# Designing a nanobody against a RelE/ParE family toxin

The target was a type II toxin-antitoxin system RelE/ParE family toxin from Alphaproteobacteria.

Target sequence: MGYRFSEQALNDADALYQSSLDQFGPRAAERYFAFMLNAAQFAADHPLASPERTGSSIPLRVRYFGAHLLVYQTVEGGIVIQRIFHQNQDWFDLL

Starting nanobody binder, numbered sequentially along the chain: QVKLEESGGGLVQAGGSLRLSCAASGSISSSLLIGWFRQAPGKEREFVADIDWSDGSTYYADSVKGRFTIYRDNYKNTVYLQMNSLKPEDTAVYYCNAADVRELSGYWGQGTQVTVSS

This is the structural model for those sequences.
């Protein structure tokens, strides 16, 4: 029922936070980060609510928030957030 | 969509005051943060202050606290930046910015020059 961020997801989150800070200021960055964490918690509470993406060697699922998405994998006791992408990226090719 | 038009820049001596205005038009939602950034020559653009359109709360960069005041006029959809006790370090182009926190998207004005002479 919990979530963890992979090392790559932590790097993705940091890059998103820094770009948000630079473009929109501290309060926008903090509030959007809270939206991201709420999406991560929702995915942890409902790990099978998002459809599995076919075509990868590992079962991966996607949870959208705002203009972004979390790519996660279910694990014993919760989920691991593997990546964070903008919805307009070719994110499937980047996995 | 939100459009932003800045005004009120100019030349002022150190210790003086200026008031910047940012007129917002278009689809103004309660999720907007409207505020100001500034960019001095040869420096990165930096945050100055913003106001939350939903509750009127404000936030300031440390470098301007106690000297600058951001406030709004709900009838005119206008945000003001009152700049007091101006220093030469405040010399910059000041940009109005509106951030939609839900979509992490934003709108920028064209900028207005503030020059503080010693």
């Amino acid at each position: 029922m919990g979530y963890r961020f992979s090392e790559q997801a932590l790097n993705d989150a940091d890059a998103l936070y820094q770009s948000s800070l630079d473009q929109f200021g501290p309060r926008a960055a903090e509030r959007y980060f809270a939206f991201m964490l709420n999406a991560a918690q929702f995915a942890a509470d409902h790990p099978l609510a998002s459809p599995e993406r076919t075509g990868s060697s590992i079962p991966l699922r996607v949870r959208y928030f705002g203009a972004h998405l979390l790519v996660y994998q279910t694990v014993e006791g919760g989920i691991v957030i593997q990546r964070i992408f903008h919805q307009n990226q070719d994110w499937f090719d980047l996995l | 969509q939100v459009k932003l038009e800045e005004s009120g820049g100019g030349l002022v001596q150190a210790g003086g005051s200026l008031r910047l205005s940012c007129a917002a038009s278009g689809s103004i939602s309660s999720s907007l943060l409207i505020g100001w950034f500034r960019q001095a020559p040869g420096k990165e653009r930096e945050f100055v202050a913003d106001i939350d359109w939903s509750d009127g709360s404000t936030y300031y960069a440390d470098s301007v606290k106690g000297r600058f005041t951001i406030y709004r006029d709900n009838y005119k959809n206008t945000v003001y930046l009152q700049m007091n006790s101006l220093k030469p370090e405040d010399t910059a182009v000041y940009y109005c910015n509106a951030a939609d926190v839900r979509e992490l998207s934003g709108y920028w004005g064209q900028g207005t020059q503030v020059t503080v002479s010693s």

Every structure and binding outcome described here was predicted by computation, not measured.

## Round 1: Gly106→Phe

The binder bearing Gly106→Phe in CDR3 was predicted to engage the target far less tightly than the starting design, which remained the running best. The glycine had only grazed target Phe24, and the variant could not be placed on the target with confidence. A large ring may have lacked room, or the loop may have needed glycine's backbone freedom.

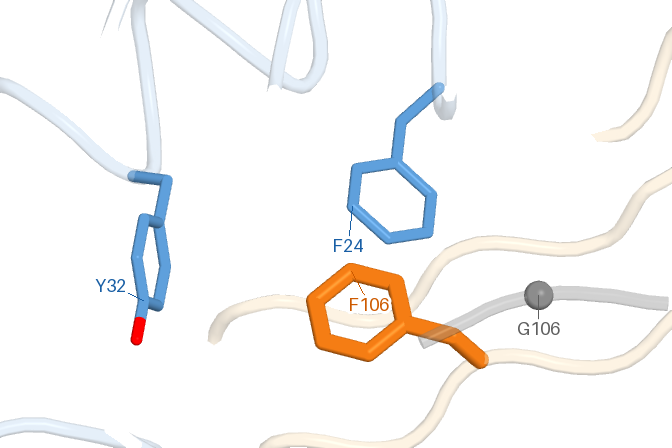
Binder Gly106→Phe with target Phe24 and Tyr32, showing the old side chain in gray, the new one in orange and target residues in blue. Only one of the repeated predictions is pictured each time, with dashes for its possible hydrogen bonds; the text counts only contacts that most of the models share.

## Round 2: Ala99→Phe

The Ala99→Phe change in CDR3 seemed to hurt predicted binding badly and was dropped. The alanine's methyl group had rested against target Phe24. No reliable binding arrangement emerged with phenylalanine, so the cause was uncertain, although this interface may have been unable to accommodate the added bulk.

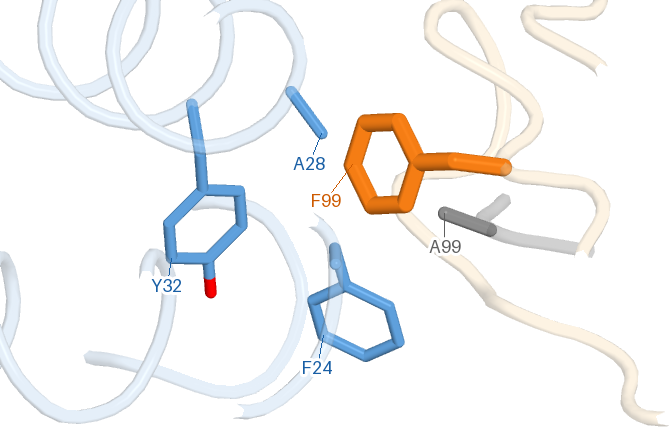
Binder Ala99→Phe with target Phe24, Ala28 and Tyr32.

## Round 3: Glu103→Arg

Bearing the Glu103→Arg substitution in CDR3, the binder was expected to bind much less strongly, and the running best stood. The glutamate had made only glancing contact with target Tyr32, Gly66 and Ala67, and the variant's position on the target was uncertain. Those light contacts did not explain the loss. Reversing the charge next to binder Arg102 may have unsettled the loop.

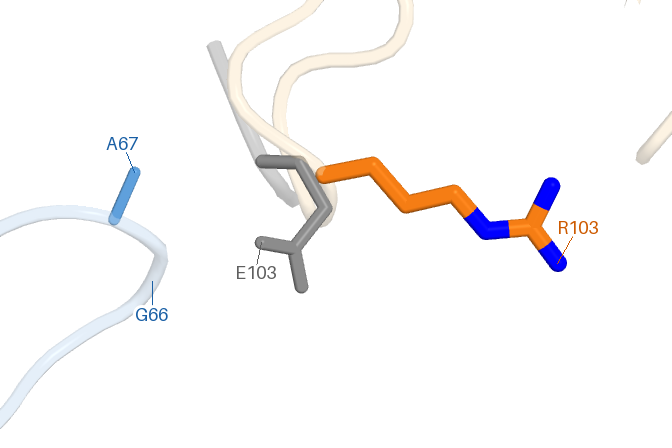
Binder Glu103→Arg, laid onto the earlier design's pose, with target Gly66 and Ala67.

## Round 4: Arg102→Leu

Per the model, binding after Arg102→Leu in CDR3 moved upward, and this variant became the running best. The arginine had lain against target Phe35, whereas the leucine only brushed Phe35, Tyr32 and Gly66. Closer packing therefore did not account for the gain. A plausible inference was that this aromatic patch suited a neutral, nonpolar neighbor better than a flexible, charged one.

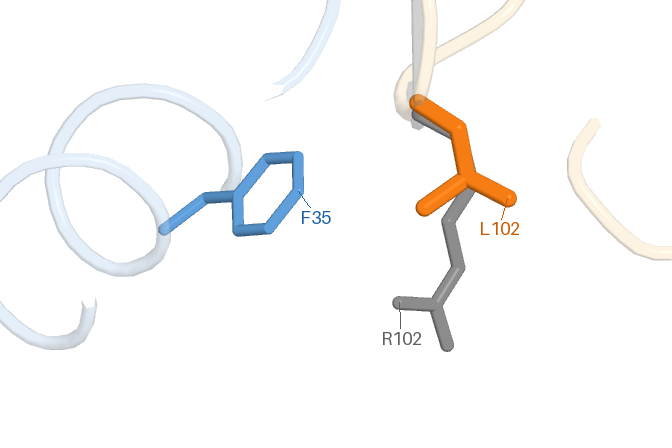
Binder Arg102→Leu with target Phe35.

## Round 5: Leu104→Val

The binder bearing Leu104→Val in CDR3 was predicted to engage the target less tightly than the running best, so leucine stayed. The leucine had nestled against target Ser20, Phe24 and Tyr32. Valine kept the aromatic partners and met target His68, but lost Ser20. Its shorter side chain, branched close to the backbone, probably filled this space less completely.

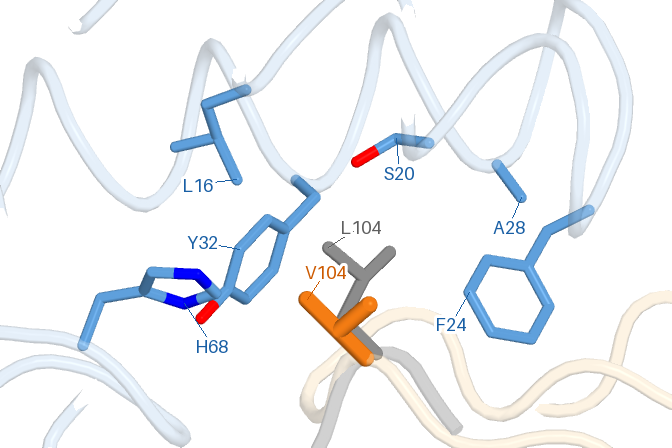
Binder Leu104→Val with target Leu16, Ser20, Phe24, Ala28, Tyr32 and His68.

## Round 6: Ala99→Phe

The Ala99→Phe change, now made alongside Leu102, again seemed to hurt predicted binding severely and was discarded. As in round 2, a design whose alanine sat against target Phe24 gave way to one with no dependable placement. Leucine at binder position 102 was evidently not enough to make the ring acceptable.

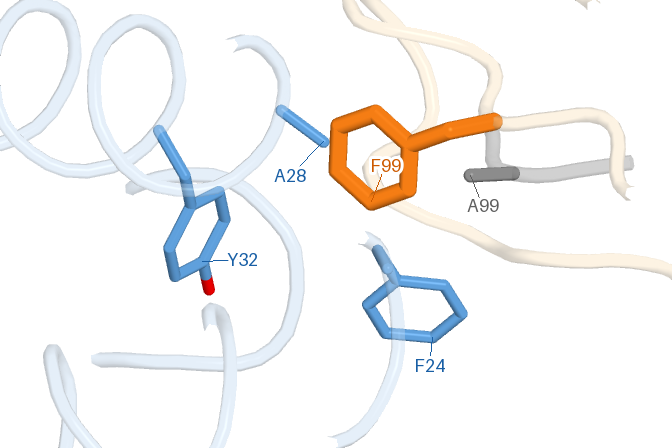
Binder Ala99→Phe with target Phe24, Ala28 and Tyr32.

## Round 7: Leu104→Tyr

Bearing the Leu104→Tyr substitution, the binder was predicted to bind more strongly and became the running best, with Leu102 retained. Tyrosine kept the contacts with target Phe24 and Tyr32, no longer pressed on Ser20, and reached Leu16, Ala67 and His68. It also formed a hydrogen bond to target Ser19. Nearby, binder Val101 gained contact with target Tyr32, and binder Leu102 settled against target Phe35.

Together with the valine result, this suggested a roomy site between the target's helices and the strand carrying His68. Tyrosine suits such a site because its ring covers nonpolar surface while its hydroxyl can pair with a polar rim.

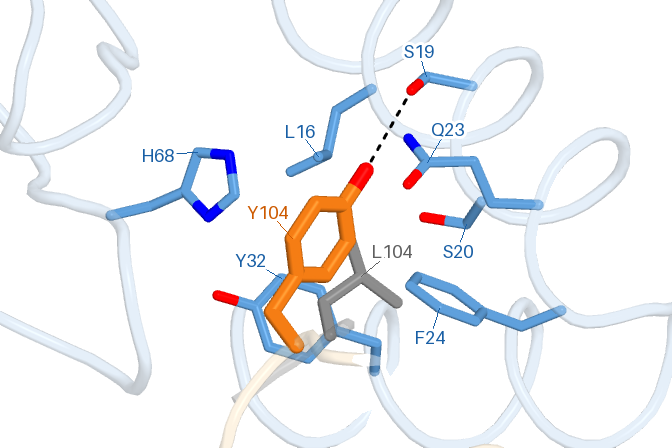
Binder Leu104→Tyr with target Leu16, Ser19, Ser20, Gln23, Phe24, Tyr32 and His68.

## Round 8: Ile28→Leu

Per the model, binding after Ile28→Leu in CDR1 moved neither up nor down to any clear extent, and isoleucine was kept. Neither residue made persistent contact with the target. Exchanging similar hydrophobic side chains away from the interface apparently offered little to gain or lose.

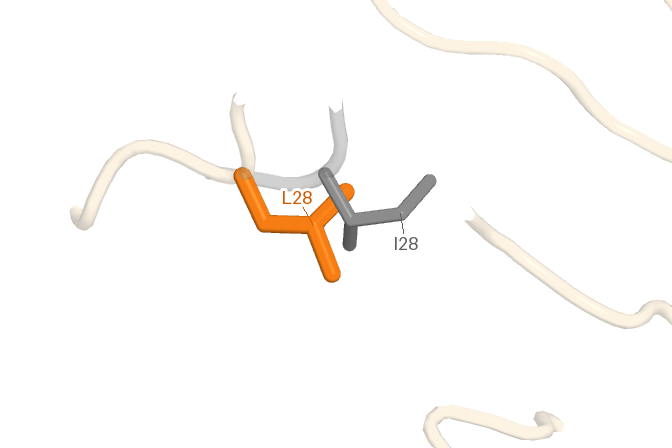
Binder Ile28→Leu, with no target residue close enough to be drawn.

## Round 9: Tyr59→Arg

The binder bearing Tyr59→Arg in CDR2 was computed to engage the target far less tightly than the running best, and the change was rejected. The tyrosine had covered target Pro26 and Arg27. Arginine still touched Arg27 and formed a salt bridge with target Glu30, but it left Pro26, and binder Phe47 lost contact with target Gly25. The new ion pair apparently could not replace an aromatic ring lying against proline. Placing a positive charge beside target Arg27 may have added to the cost.

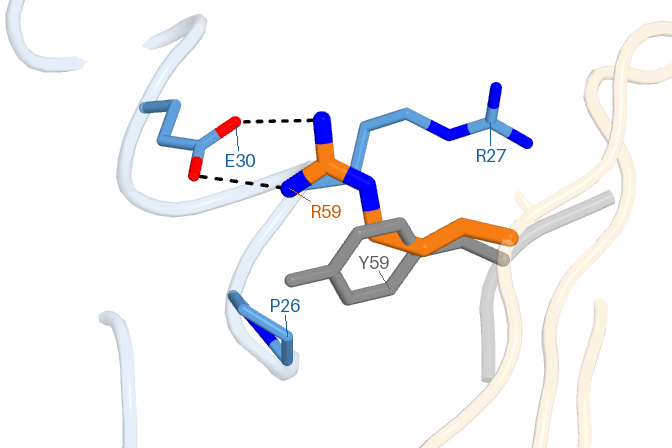
Binder Tyr59→Arg with target Pro26, Arg27 and Glu30.

## Round 10: Asp52→Trp

The Asp52→Trp change in CDR2 seemed to hurt predicted binding greatly, so aspartate stayed. It had formed a salt bridge with target Arg31. Tryptophan lay against target Arg27 and Arg31 but could not supply a countercharge, and binder Phe47 again lost target Gly25. Aromatic rings often stack well with arginine, yet here that seemed a poor substitute for the ion pair.

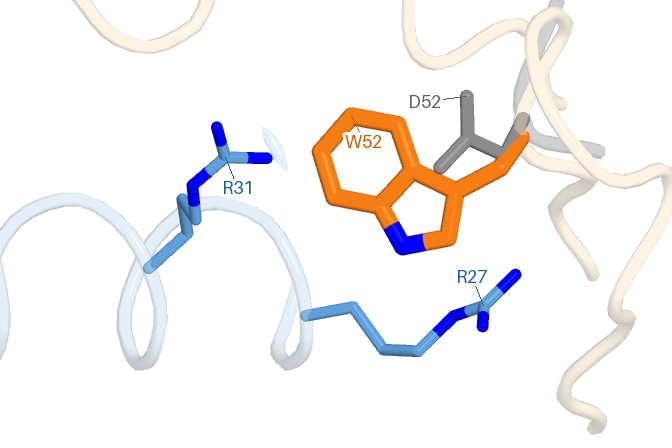
Binder Asp52→Trp with target Arg27 and Arg31.

## Round 11: Ser105→Lys

Bearing the Ser105→Lys substitution in CDR3, the binder was expected to bind with essentially unchanged strength, and the running best stood. Serine and lysine alike only skimmed target Phe24. The longer, charged side chain probably reached into solvent, despite adjoining the closely engaged binder Tyr104.

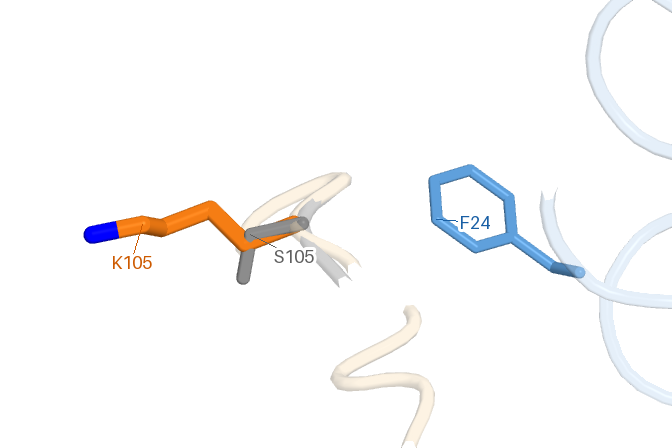
Binder Ser105→Lys with target Phe24.

## Round 12: Asn97→Ser

Per the model, binding after Asn97→Ser at the base of CDR3 stayed about level, and the change was not carried forward. The asparagine had lightly touched target Gln23 and Phe24, while the shorter serine made no lasting contact. Those marginal interactions appeared to contribute little.

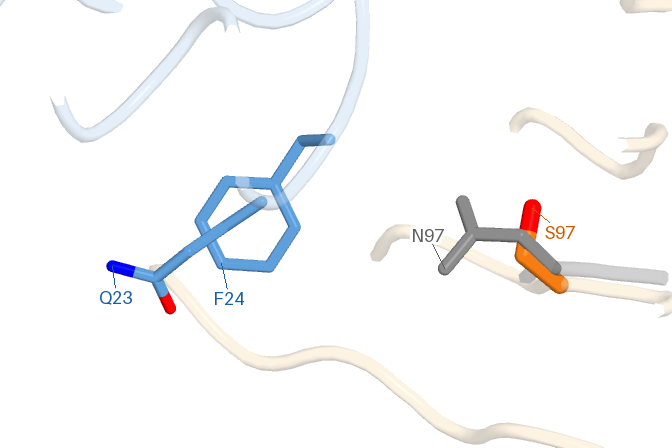
Binder Asn97→Ser with target Gln23 and Phe24.

## Round 13: Thr58→Asn

The binder bearing Thr58→Asn in CDR2 was predicted to engage the target about as tightly as the running best, which kept its place. Each of these small polar residues merely grazed target Arg27. The side chain at this position seemed peripheral, although its neighbors, binder Ser57 and Tyr59, held that arginine directly.

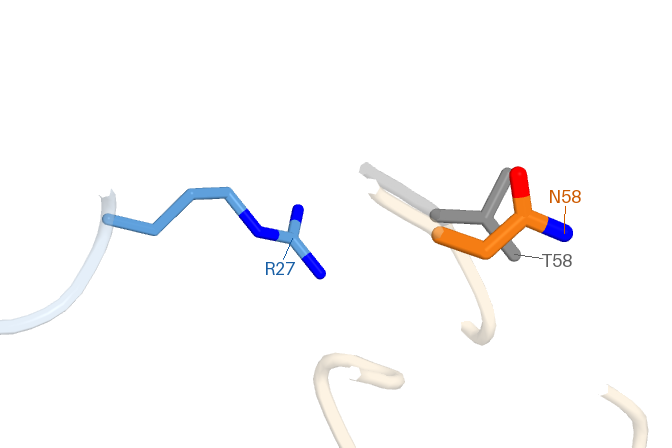
Binder Thr58→Asn with target Arg27.

## Round 14: Tyr59→Leu

The Tyr59→Leu change seemed to hurt predicted binding and was dropped. Leucine touched target Pro26 and Arg27 just as tyrosine had, so no lost partner explained the decline. The loss was smaller than with arginine in round 9. Both results fitted the inference that nonpolar contact with Pro26 mattered and that a broad, flat ring provided it best.

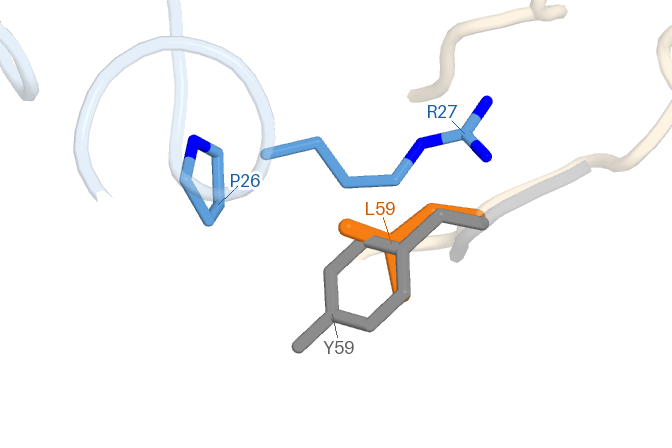
Binder Tyr59→Leu with target Pro26 and Arg27.

## Round 15: Leu33→Ile

Bearing the Leu33→Ile substitution in CDR1, the binder was predicted to bind less strongly, so leucine was retained. Isoleucine preserved leucine's contacts with target Arg27 and Ala28 and even added Arg31, leaving the loss unexplained by contacts alone. Its branch near the backbone may have fitted less comfortably against the target helix.

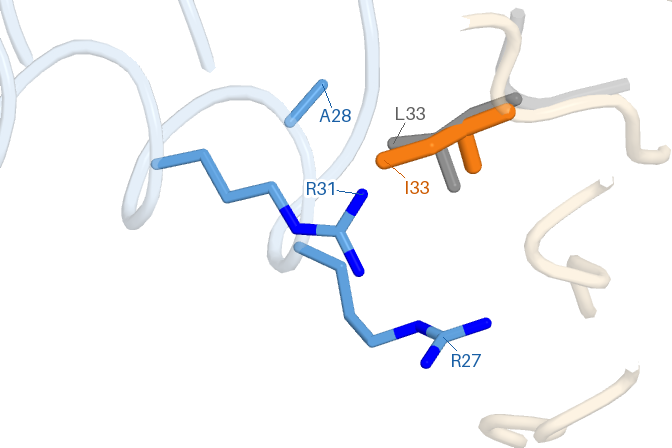
Binder Leu33→Ile with target Arg27, Ala28 and Arg31.

## Round 16: Ser57→Lys

Per the model, binding after Ser57→Lys in CDR2 moved downward, and the running best was unchanged. Serine had hydrogen-bonded to target Arg27 through both backbone and side chain, whereas lysine kept only the backbone interaction. A hydroxyl can accept a hydrogen bond from arginine, but lysine's charged amino group cannot. That loss, perhaps compounded by charge repulsion, was the likely cause.

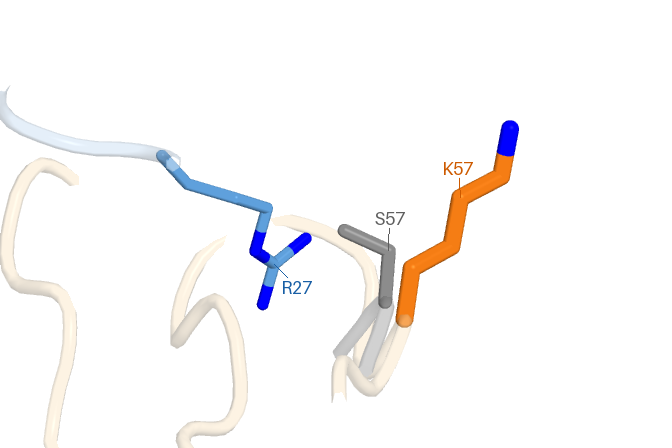
Binder Ser57→Lys with target Arg27.

## Round 17: Asp52→Gly

The binder bearing Asp52→Gly was predicted to engage the target far less tightly than the running best, and the change was rejected. The salt bridge with target Arg31 disappeared, leaving only a faint contact with target Arg27. A new hydrogen bond from binder Asn97 to the backbone of target Gln23 did not compensate. Since bulky tryptophan and tiny glycine both fared badly, the missing carboxylate was the simplest shared explanation.

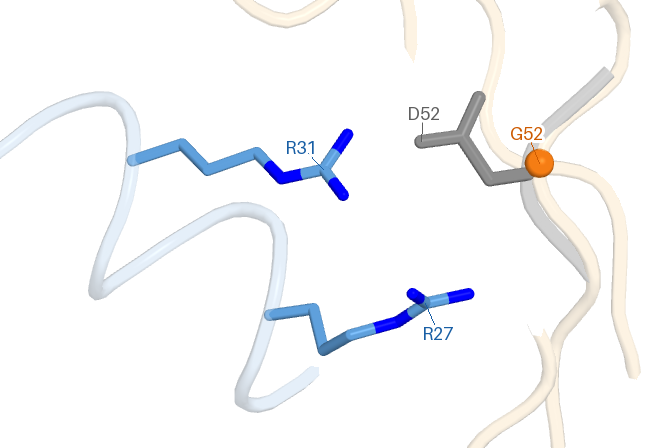
Binder Asp52→Gly with target Arg27 and Arg31.

## Round 18: Ala99→Phe

The Ala99→Phe change, made with both Leu102 and Tyr104 present, seemed to help predicted binding, and the variant became the running best. The ring kept alanine's contact with target Phe24 and extended to target Ala28, which binder Val101 ceased to touch. Binder Trp108 joined the cluster around target Phe24, binder Phe37 reached target Gln23, and binder Asp50 gained a backbone hydrogen bond with target Arg27. Binder Tyr104 lost its hydrogen bond to target Ser19 and formed one with Ser20.

This variant differed from that of round 6 only in having tyrosine rather than leucine at binder position 104. Tyr104 may have anchored or repositioned CDR3 so that the ring at position 99 could fit. A change that had twice been predicted to do great harm thus proved to depend on its surroundings.

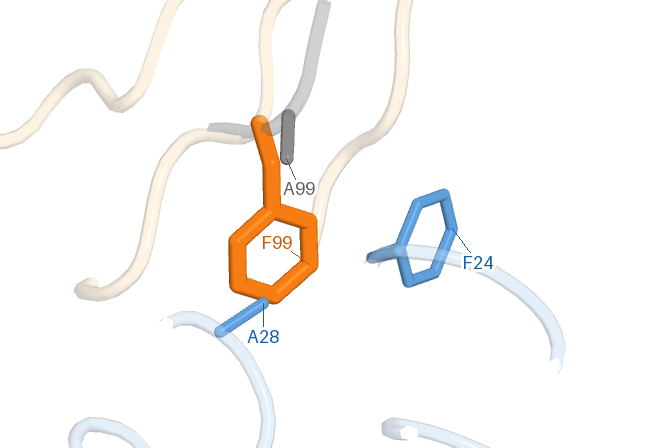
Binder Ala99→Phe with target Phe24 and Ala28.

## The final design

The best design overall carried Ala99→Phe, Arg102→Leu and Leu104→Tyr, all in CDR3. Its interface was modelled with confidence, and it was predicted to bind far more strongly than the starting design.

Final sequence: QVKLEESGGGLVQAGGSLRLSCAASGSISSSLLIGWFRQAPGKEREFVADIDWSDGSTYYADSVKGRFTIYRDNYKNTVYLQMNSLKPEDTAVYYCNAFDVLEYSGYWGQGTQVTVSS

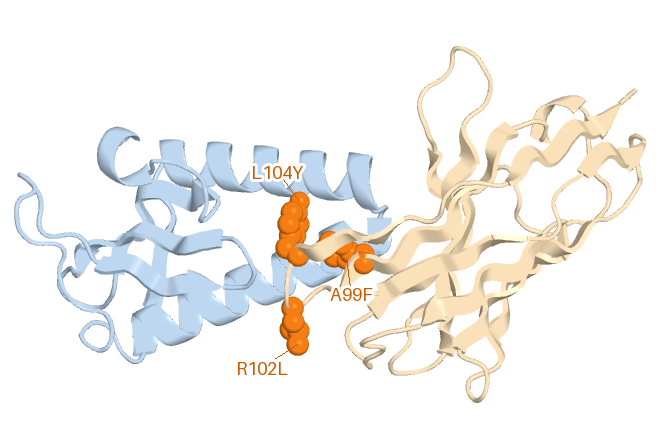
The whole final complex, with the target in pale blue, the binder in pale orange and the side chains that differ from the start as orange spheres.

## What this target wants from a binder

The predictions favored aromatic and nonpolar side chains around target Phe24, Tyr32 and Phe35. Binder position 104 did best with tyrosine, which spanned the site from target Leu16 to His68 and hydrogen-bonded at its edge. Position 102 preferred leucine to arginine, and position 99 benefited from phenylalanine only once Tyr104 was present. Binder Val101 and the framework residues Phe37, Phe47 and Trp108 extended the nonpolar contact, although they were never varied.

Around target Arg27 and Arg31, the predictions favored acidic and hydrogen-bond-accepting partners: aspartate at binder position 52 and serine at 57, alongside the salt bridge from the untested Asp50. They also favored tyrosine at binder position 59 against target Pro26, and leucine over isoleucine at 33. The changes tried at binder positions 28, 58, 97 and 105 made little predicted difference.

The predictions argued against removing the binder's negative charge at 52, placing positive side chains at 57, 59 or 103, shrinking the side chain at 104, and replacing Gly106 with a bulky ring.